Side-chain swaps in a nanobody against a bacterial acetyltransferase

The target is [ribosomal protein bS18]-alanine N-acetyltransferase from Shewanellaceae, an enzyme that acetylates the amino terminus of a ribosomal protein.

Target sequence: MKIEALGQHDAPNMAFIESEAHSHPMSEGALADCFGPLYRCSGLYRDDVLLGFAIVQQIVDEATLFDICVLPSAQGKGLGKLLLEQVIADAQNHGAQVLMLEVRASNMAAIGLYQRLGFTEIGRRKGYYPTIDGREDAVLMDLRLDTAD

Starting nanobody: QVQLVESGGGLVQPGGSLRLSCAASGFSLSSDYVAVLGWFRQAPGQGLEAVAAIRVDSGKTYYADSVKGRFTISRDNSKNTLYLQMNSLRAEDTAVYYCAALPASGGGGDDVYHYWGQGTLVTVSS

A model of the two together, with the target as the first chain:
């Protein structure tokens, strides 16, 4: 297992994983927009095969987990946790005071993982995410990264 | 049809002030799909630098260390306009300034869109 930085040339492979992992995936074009100076993209590899990725948006000292996904065939093996731990470490190394995220209210497994890593709920967006026949709330969570003196 | 247009750039002496405006059309700056409004700058031969940002839902503001205490980001929802007040300008503030409307999350929804203006030049020179 290796975690490495991704470049814009990785967008097609990321789009494949995105389309397999999410019911409402971002397009390859939208993913390609995530390589500007606001973004850090990390890929999780096994034997040179990309199995998952994370995209972090950082604006000044505020980081946001913009997207995270693991190929469905590789899920259930702690790879999402491993990738998220690297995201947290990278945000600290880049001077972020907080790491924020938004997640579907129905995604109990992801919320549970975030809580175990120290994230707390700070709010909700009513009806933010599309579903097959309607919409559901986003749960907003954050993790304080301040290095107190 | 969606557009961000910056204005207010120009030539100013060190220690002077400028106010940049960013007018949005085709969408509302307070739209549910916009999470962050920001000002960015690029000096010649340099990378793009985040200068200031405001979160749409909370109104919380953020500033780069290099501009804290000198620059103020604000918005006027009735005019659908984002502002950057720049005081105590220095030569190193010379750059093209861009406004942007940015999403907060890419996962779990439809495509998200990053909207950028075309930029306005600020030159600080004696």
């Amino acid at each position: 297992m290796k975690i490495e930085a991704l470049g814009q040339h990785d967008a097609p492979n990321m789009a494949f994983i995105e389309s397999e992992a999410h019911s409402h995936p971002m397009s390859e074009g939208a993913l390609a927009d995530c390589f500007g100076p606001l973004y850090r993209c990390s890929g999780l590899y096994r034997d040179d095969v990309l199995l998952g990725f994370a995209i972090v948006q950082q604006i000044v000292d505020e980081a946001t987990l913009f997207d995270i996904c693991v190929l469905p065939s590789a899920q259930g093996k702690g790879l999402g946790k491993l990738l998220l731990e690297q995201v947290i470490a990278d945000a600290q190394n880049h001077g972020a005071q907080v790491l924020m995220l938004e997640v579907r209210a129905s995604n109990m497994a992801a919320i549970g993982l975030y809580q175990r890593l120290g994230f707390t709920e700070i709010g909700r967006r009513k009806g933010y995410y599309p579903t097959i026949d309607g919409r559901e709330d986003a749960v907003l969570m954050d993790l304080r990264l301040d290095t107190a003196d | 049809q969606v557009q961000l247009v910056e204005s207010g750039g120009g030539l100013v002496q060190p220690g002077g002030s400028l106010r940049l405006s960013c007018a949005a059309s085709g969408f509302s700056l307070s739209s549910d799909y916009v999470a962050v409004l920001g000002w960015f700058r690029q000096a010649p031969g340099q990378g793009l630098e985040a200068v200031a940002a405001i979160r749409v839902d909370s109104g919380k503001t953020y500033y780069a260390d290099s501009v804290k205490g000198r620059f103020t980001i604000s918005r006027d929802n009735s005019k659908n306009t984002l502002y950057l007040q720049m005081n105590s300008l220095r030569a190193e503030d010379t750059a093209v300034y861009y406004c942007a409307a940015l999403p907060a999350s890419g996962g779990g929804g439809d495509d998200v869109y990053h909207y950028w203006g075309q930029g306005t030049l600020v030159t600080v020179s004696s």

The site on the target spans strands bearing nonpolar Ile59, Phe66, Met100 and Leu140 alongside charged Glu62, Glu102 and Arg125. Target loops add Pro37, Leu38, Tyr128 and Tyr129. Numbering runs sequentially along each chain and follows no antibody scheme.

All structures and outcomes here are computed predictions, untested by experiment. Each mutant is made from, and compared with, the best design so far, called the incumbent.

V36W+L102T is predicted to be strongly deleterious. In the starting binder, Val36 of CDR1 rests against target Ile59, and Leu102 of CDR3 against target Leu38. The mutant cannot be placed reliably, so its contacts are unknown. Tryptophan may crowd its neighbors and threonine may offer too little nonpolar surface, but either swap could be responsible.

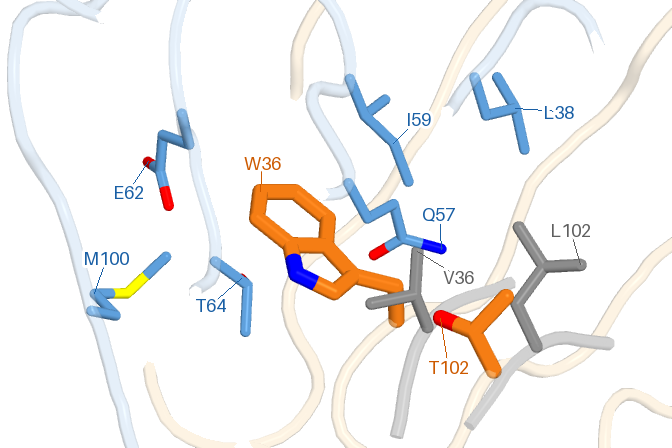
V36W+L102T near target Leu38 and Ile59, with old side chains gray, new ones orange and target residues blue. Throughout, dashed lines are the polar contacts of just the one model drawn; only those that persist from model to model count as bonds in the text.

G106V scores below the incumbent. The binder's CDR3 Gly106 forms a backbone hydrogen bond with target Phe66. Valine keeps it and adds packing against target Met26, Phe66 and Asp67, but binder Pro103 loses its backbone bond to target Gln57. Fitting in a branched side chain may strain the loop.

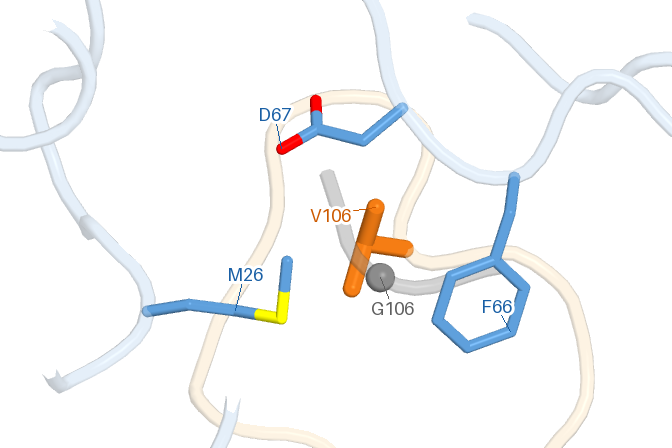
G106V beside target Met26, Phe66 and Asp67.

H114Y is predicted to bind more weakly. Binder His114, in CDR3, lies against target Tyr39 and hydrogen-bonds to it. The mutant's placement is uncertain, so we can only suppose that the longer tyrosine fails to reproduce this arrangement.

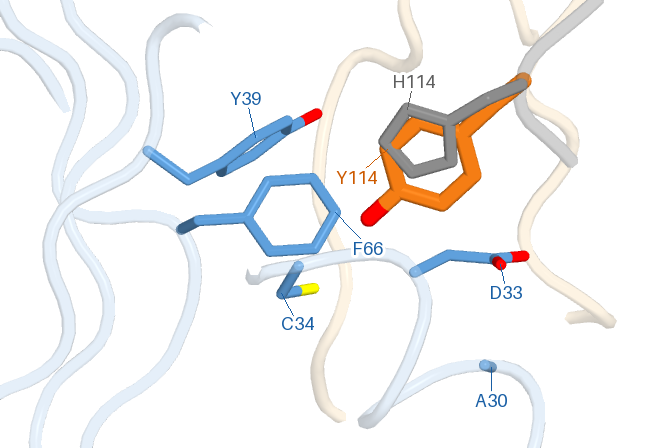
H114Y near target Asp33 and Tyr39.

G107Q is predicted to be beneficial and becomes the incumbent. Binder Gly107 makes a backbone hydrogen bond with target Phe66, whereas glutamine leans on target Tyr129. Binder Val112 also gains contact with target Met26. Covering the tyrosine ring plausibly repays the lost bond.

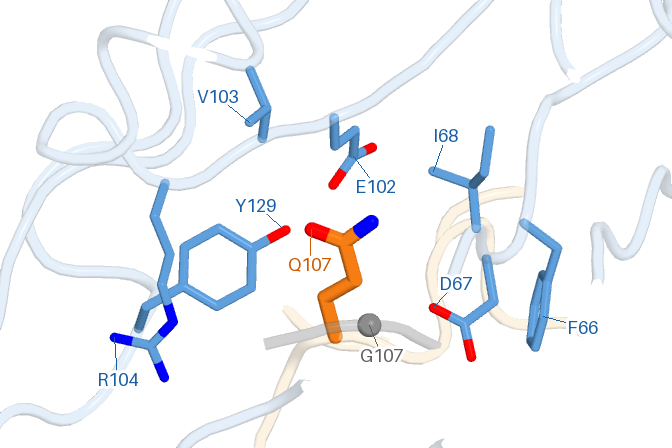
G107Q among target Phe66, Asp67 and Tyr129.

Q107A scores below the new incumbent, so glutamine stays. Alanine restores the backbone bond to target Phe66 and touches target Asp67, but trades packing against target Tyr129 for a backbone hydrogen bond. Binder Ser105 loses its own bond to that tyrosine, and binder Gly109 its bond to target His24. The loop seems to settle differently, and less favorably.

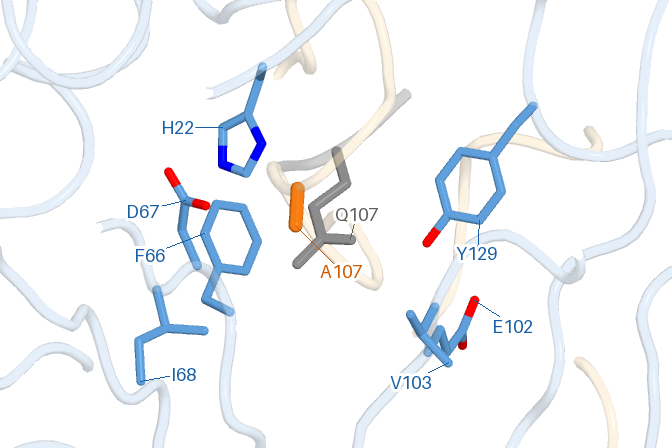
Q107A with target Phe66, Asp67 and Tyr129.

D57F is predicted to bind more tightly and is carried forward. In CDR2, binder Asp57 forms a salt bridge with target Arg125; phenylalanine instead lies against target Gly123 and Leu140. Binder Lys60 also gains a salt bridge with target Glu62, and binder Tyr62 meets target Ile59. Surface salt bridges compete with water, so burying a ring against leucine and glycine may be worth more.

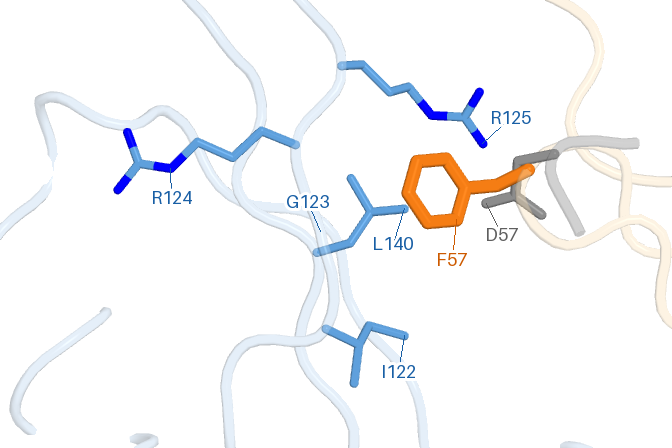
D57F beside target Gly123, Arg125 and Leu140.

V36F+H114M is predicted to be deleterious. Binder Phe36 retains valine's contact with target Ile59 and reaches target Glu62, which loses its salbridge partner, binder Lys60. Binder Met114 still touches target Tyr39 but lacks histidine's hydrogen bond. Crowding, the missing bond or both could account for the decline.

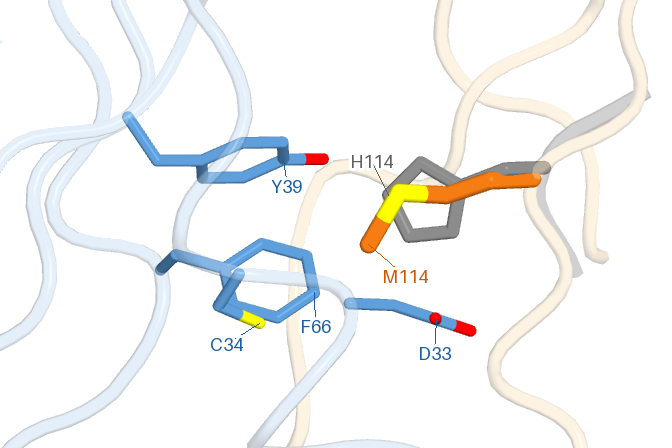
H114M near target Asp33 and Tyr39.

G109Q scores below the incumbent. The backbone bond between binder Gly109 and target His24 gives way to glutamine packing against target Pro130. Glycine may permit a CDR3 conformation that larger residues resist.

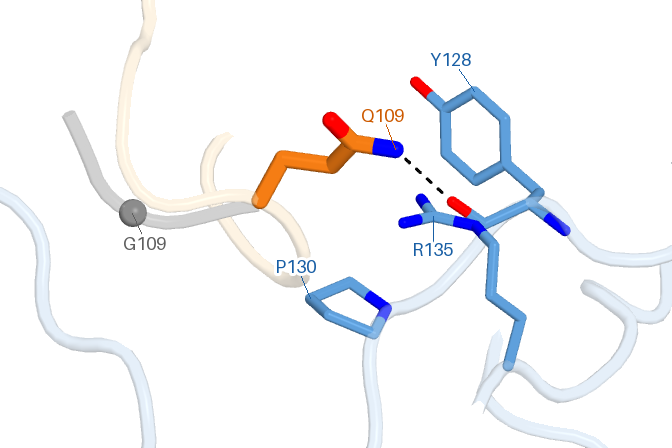
G109Q near target Tyr128, Pro130 and Arg135, with the old binder laid onto the new pose.

For G108I+G109W, the prediction is weaker binding. Binder Gly108 only grazes the target, while isoleucine meets target Tyr128. Binder Trp109 reaches target Pro130, and the bond to target His24 again disappears. This fits a need for flexibility, although the two swaps cannot be judged separately.

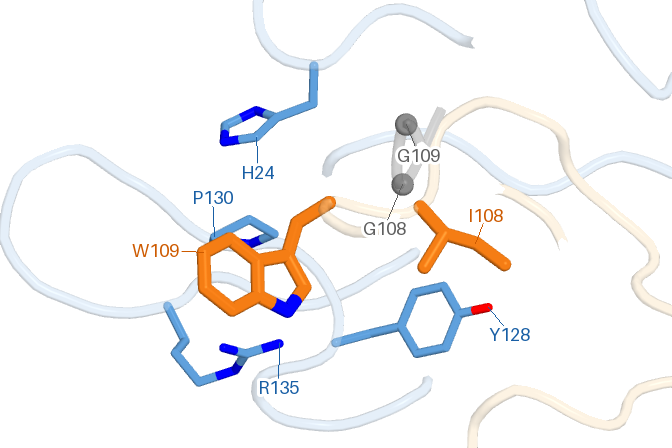
G108I+G109W near target His24, Tyr128 and Pro130, with the old binder superimposed on the new pose.

Q107I is predicted to be neutral, and the incumbent stands. The binder exchanges glutamine's contact with target Tyr129 for isoleucine's with target Asp67. Apparently neither the amide nor that particular tyrosine contact is essential.

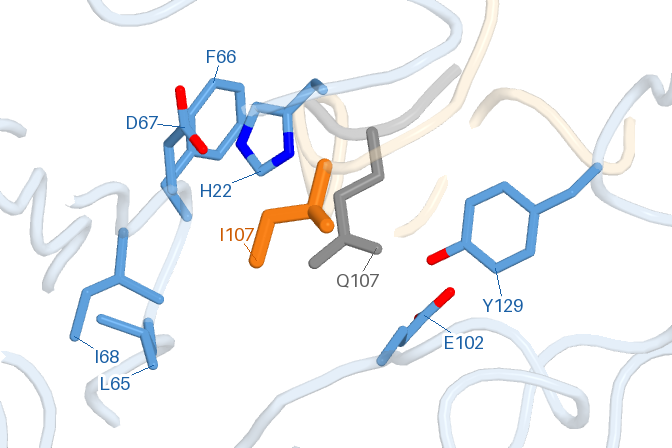
Q107I with target Asp67 and Tyr129.

S105F scores far below the incumbent. Binder Ser105 hydrogen-bonds to target Tyr129, whereas phenylalanine sits against target Thr64 and Glu102. CDR3 also loses backbone bonds to target Gln57 and His24. A bulky ring beside a carboxylate is probably a poor substitute for a small hydroxyl, and may displace the loop.

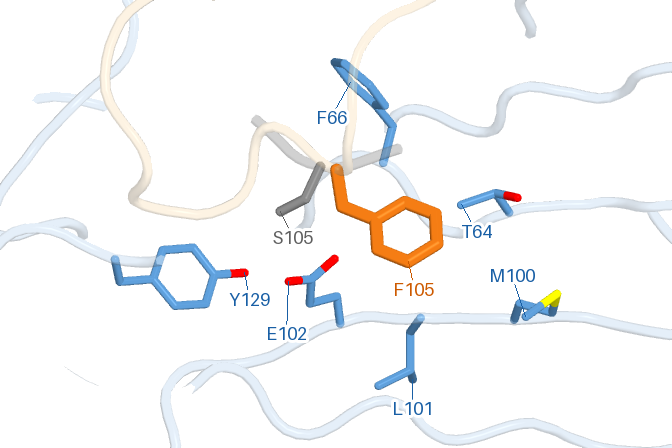
S105F among target Thr64, Glu102 and Tyr129.

D32E scores level with the incumbent and is not kept. In CDR1, binder Asp32 just brushes target Arg125 and Tyr128, while the glutamate variant bonds to that arginine through its backbone. The charge is unchanged and the position peripheral, which may explain the indifference.

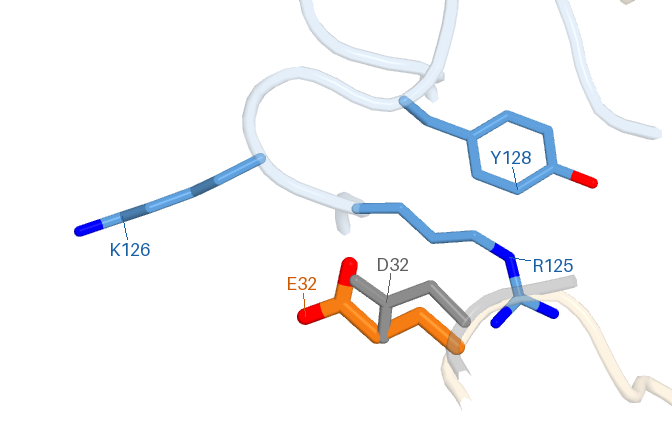
D32E near target Arg125 and Tyr128.

R55W is predicted to bind much more weakly. Binder Arg55, in CDR2, pairs with target Glu62 and rests on target Met100. Tryptophan preserves the methionine contact but cannot form the salt bridge. Unlike at binder position 57, a ring here appears unable to make up for the charge.

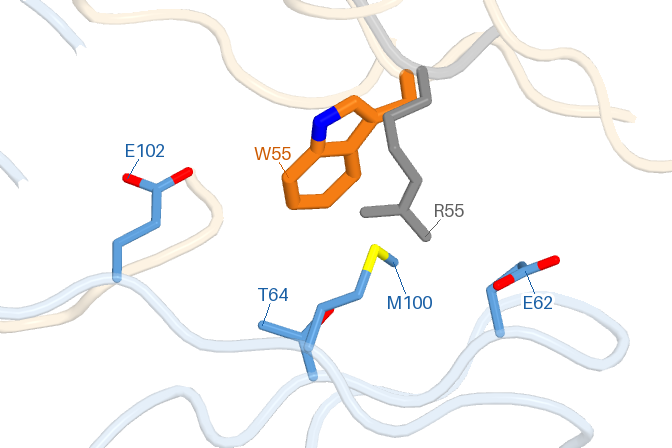
R55W beside target Glu62 and Met100.

S105R is predicted to be deleterious. Arginine gives up serine's bond to target Tyr129 for salt bridges with target Glu18 and Asp67 and packing against target Met26 and Phe66. However, binder Gly106 loses its backbone bond to that phenylalanine. Both large replacements for the serine thus seem to disturb the loop's backbone anchoring.

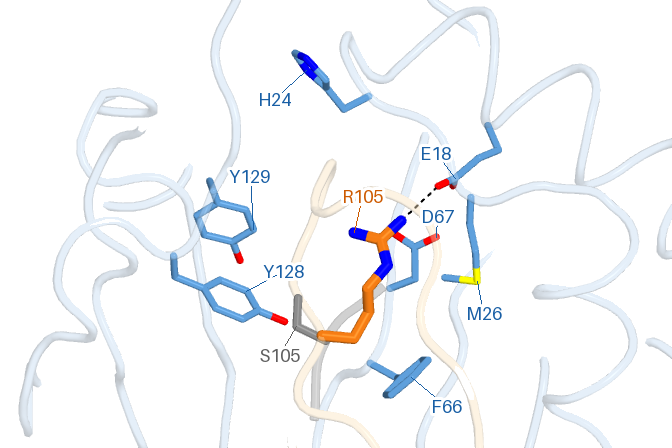
S105R among target Glu18, Met26, Phe66 and Asp67.

Q107A+Y113K scores above the incumbent and replaces it. This time binder Ala107 keeps the packing against target Tyr129. Binder position 113 makes no lasting target contact as tyrosine or lysine. Binder Asp32 gains contact with target Tyr128, while binder Val112 leaves target Met26 and Phe66. These contacts do not clearly explain the gain. Alanine alone scores lower in the earlier background, so binder Lys113 may help indirectly, but binder Phe57 is also present now and neither swap can be credited alone.

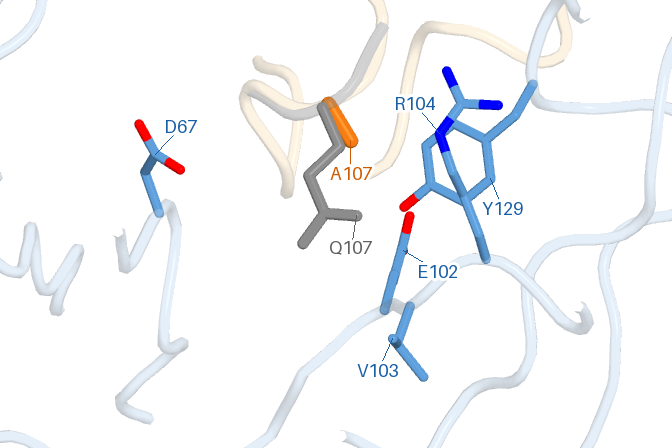
Q107A near target Asp67, Glu102 and Tyr129.

R55N is predicted to bind more weakly and is set aside. Asparagine hydrogen-bonds to target Glu62 but lacks arginine's salt bridge, its bond to target Thr64 and its contact with target Met100. Binder Lys60 loses its salt bridge too. Together with the tryptophan result, this suggests that both charge and reach matter.

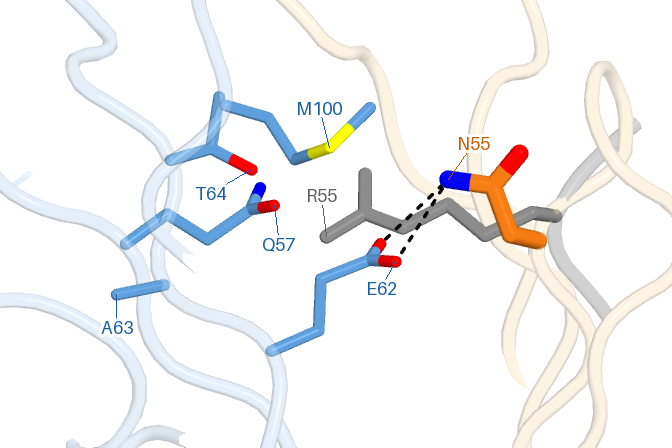
R55N with target Glu62, Thr64 and Met100.

The best design overall carries D57F+G107A+Y113K relative to the start. It scores far above the starting nanobody, and its interface is predicted with confidence.

Final sequence: QVQLVESGGGLVQPGGSLRLSCAASGFSLSSDYVAVLGWFRQAPGQGLEAVAAIRVFSGKTYYADSVKGRFTISRDNSKNTLYLQMNSLRAEDTAVYYCAALPASGAGGDDVKHYWGQGTLVTVSS

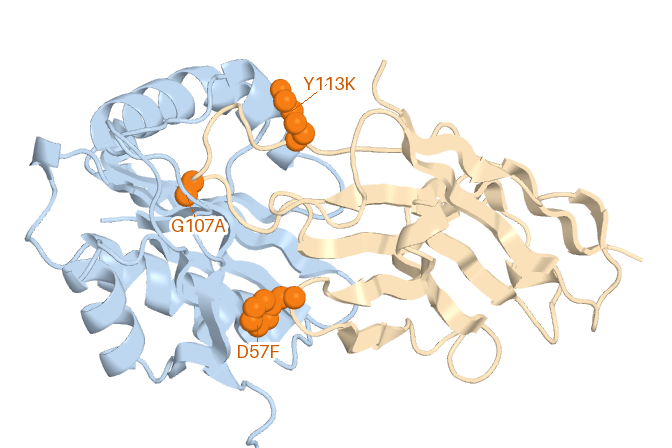
The final complex, with the target pale blue, the binder pale orange and side chains that differ from the start as orange spheres.

Against this target, the predictions favor a CDR2 that combines charge with nonpolar packing: long, positive Arg55 facing target Glu62, and a ring at binder position 57 against target Gly123 and Leu140. Binder Val36, Phe40, Leu48 and Trp116 cover the nonpolar patch of target Pro37, Leu38 and Ile59, although none is varied alone. Binder His114 is favored opposite target Tyr39, where it both packs and hydrogen-bonds.

In CDR3, the predictions favor small, polar Ser105 and glycines at 106 and 109, which seem to let the backbone approach the target. Binder position 107 is more tolerant and depends on context, with alanine alongside Lys113 faring best. The predictions argue against removing the charge at binder position 55, adding bulk at 105, 106 or 109, and, less certainly, enlarging 36 or 108. Extra side-chain contacts in this loop often fail to repay the backbone hydrogen bonds they displace.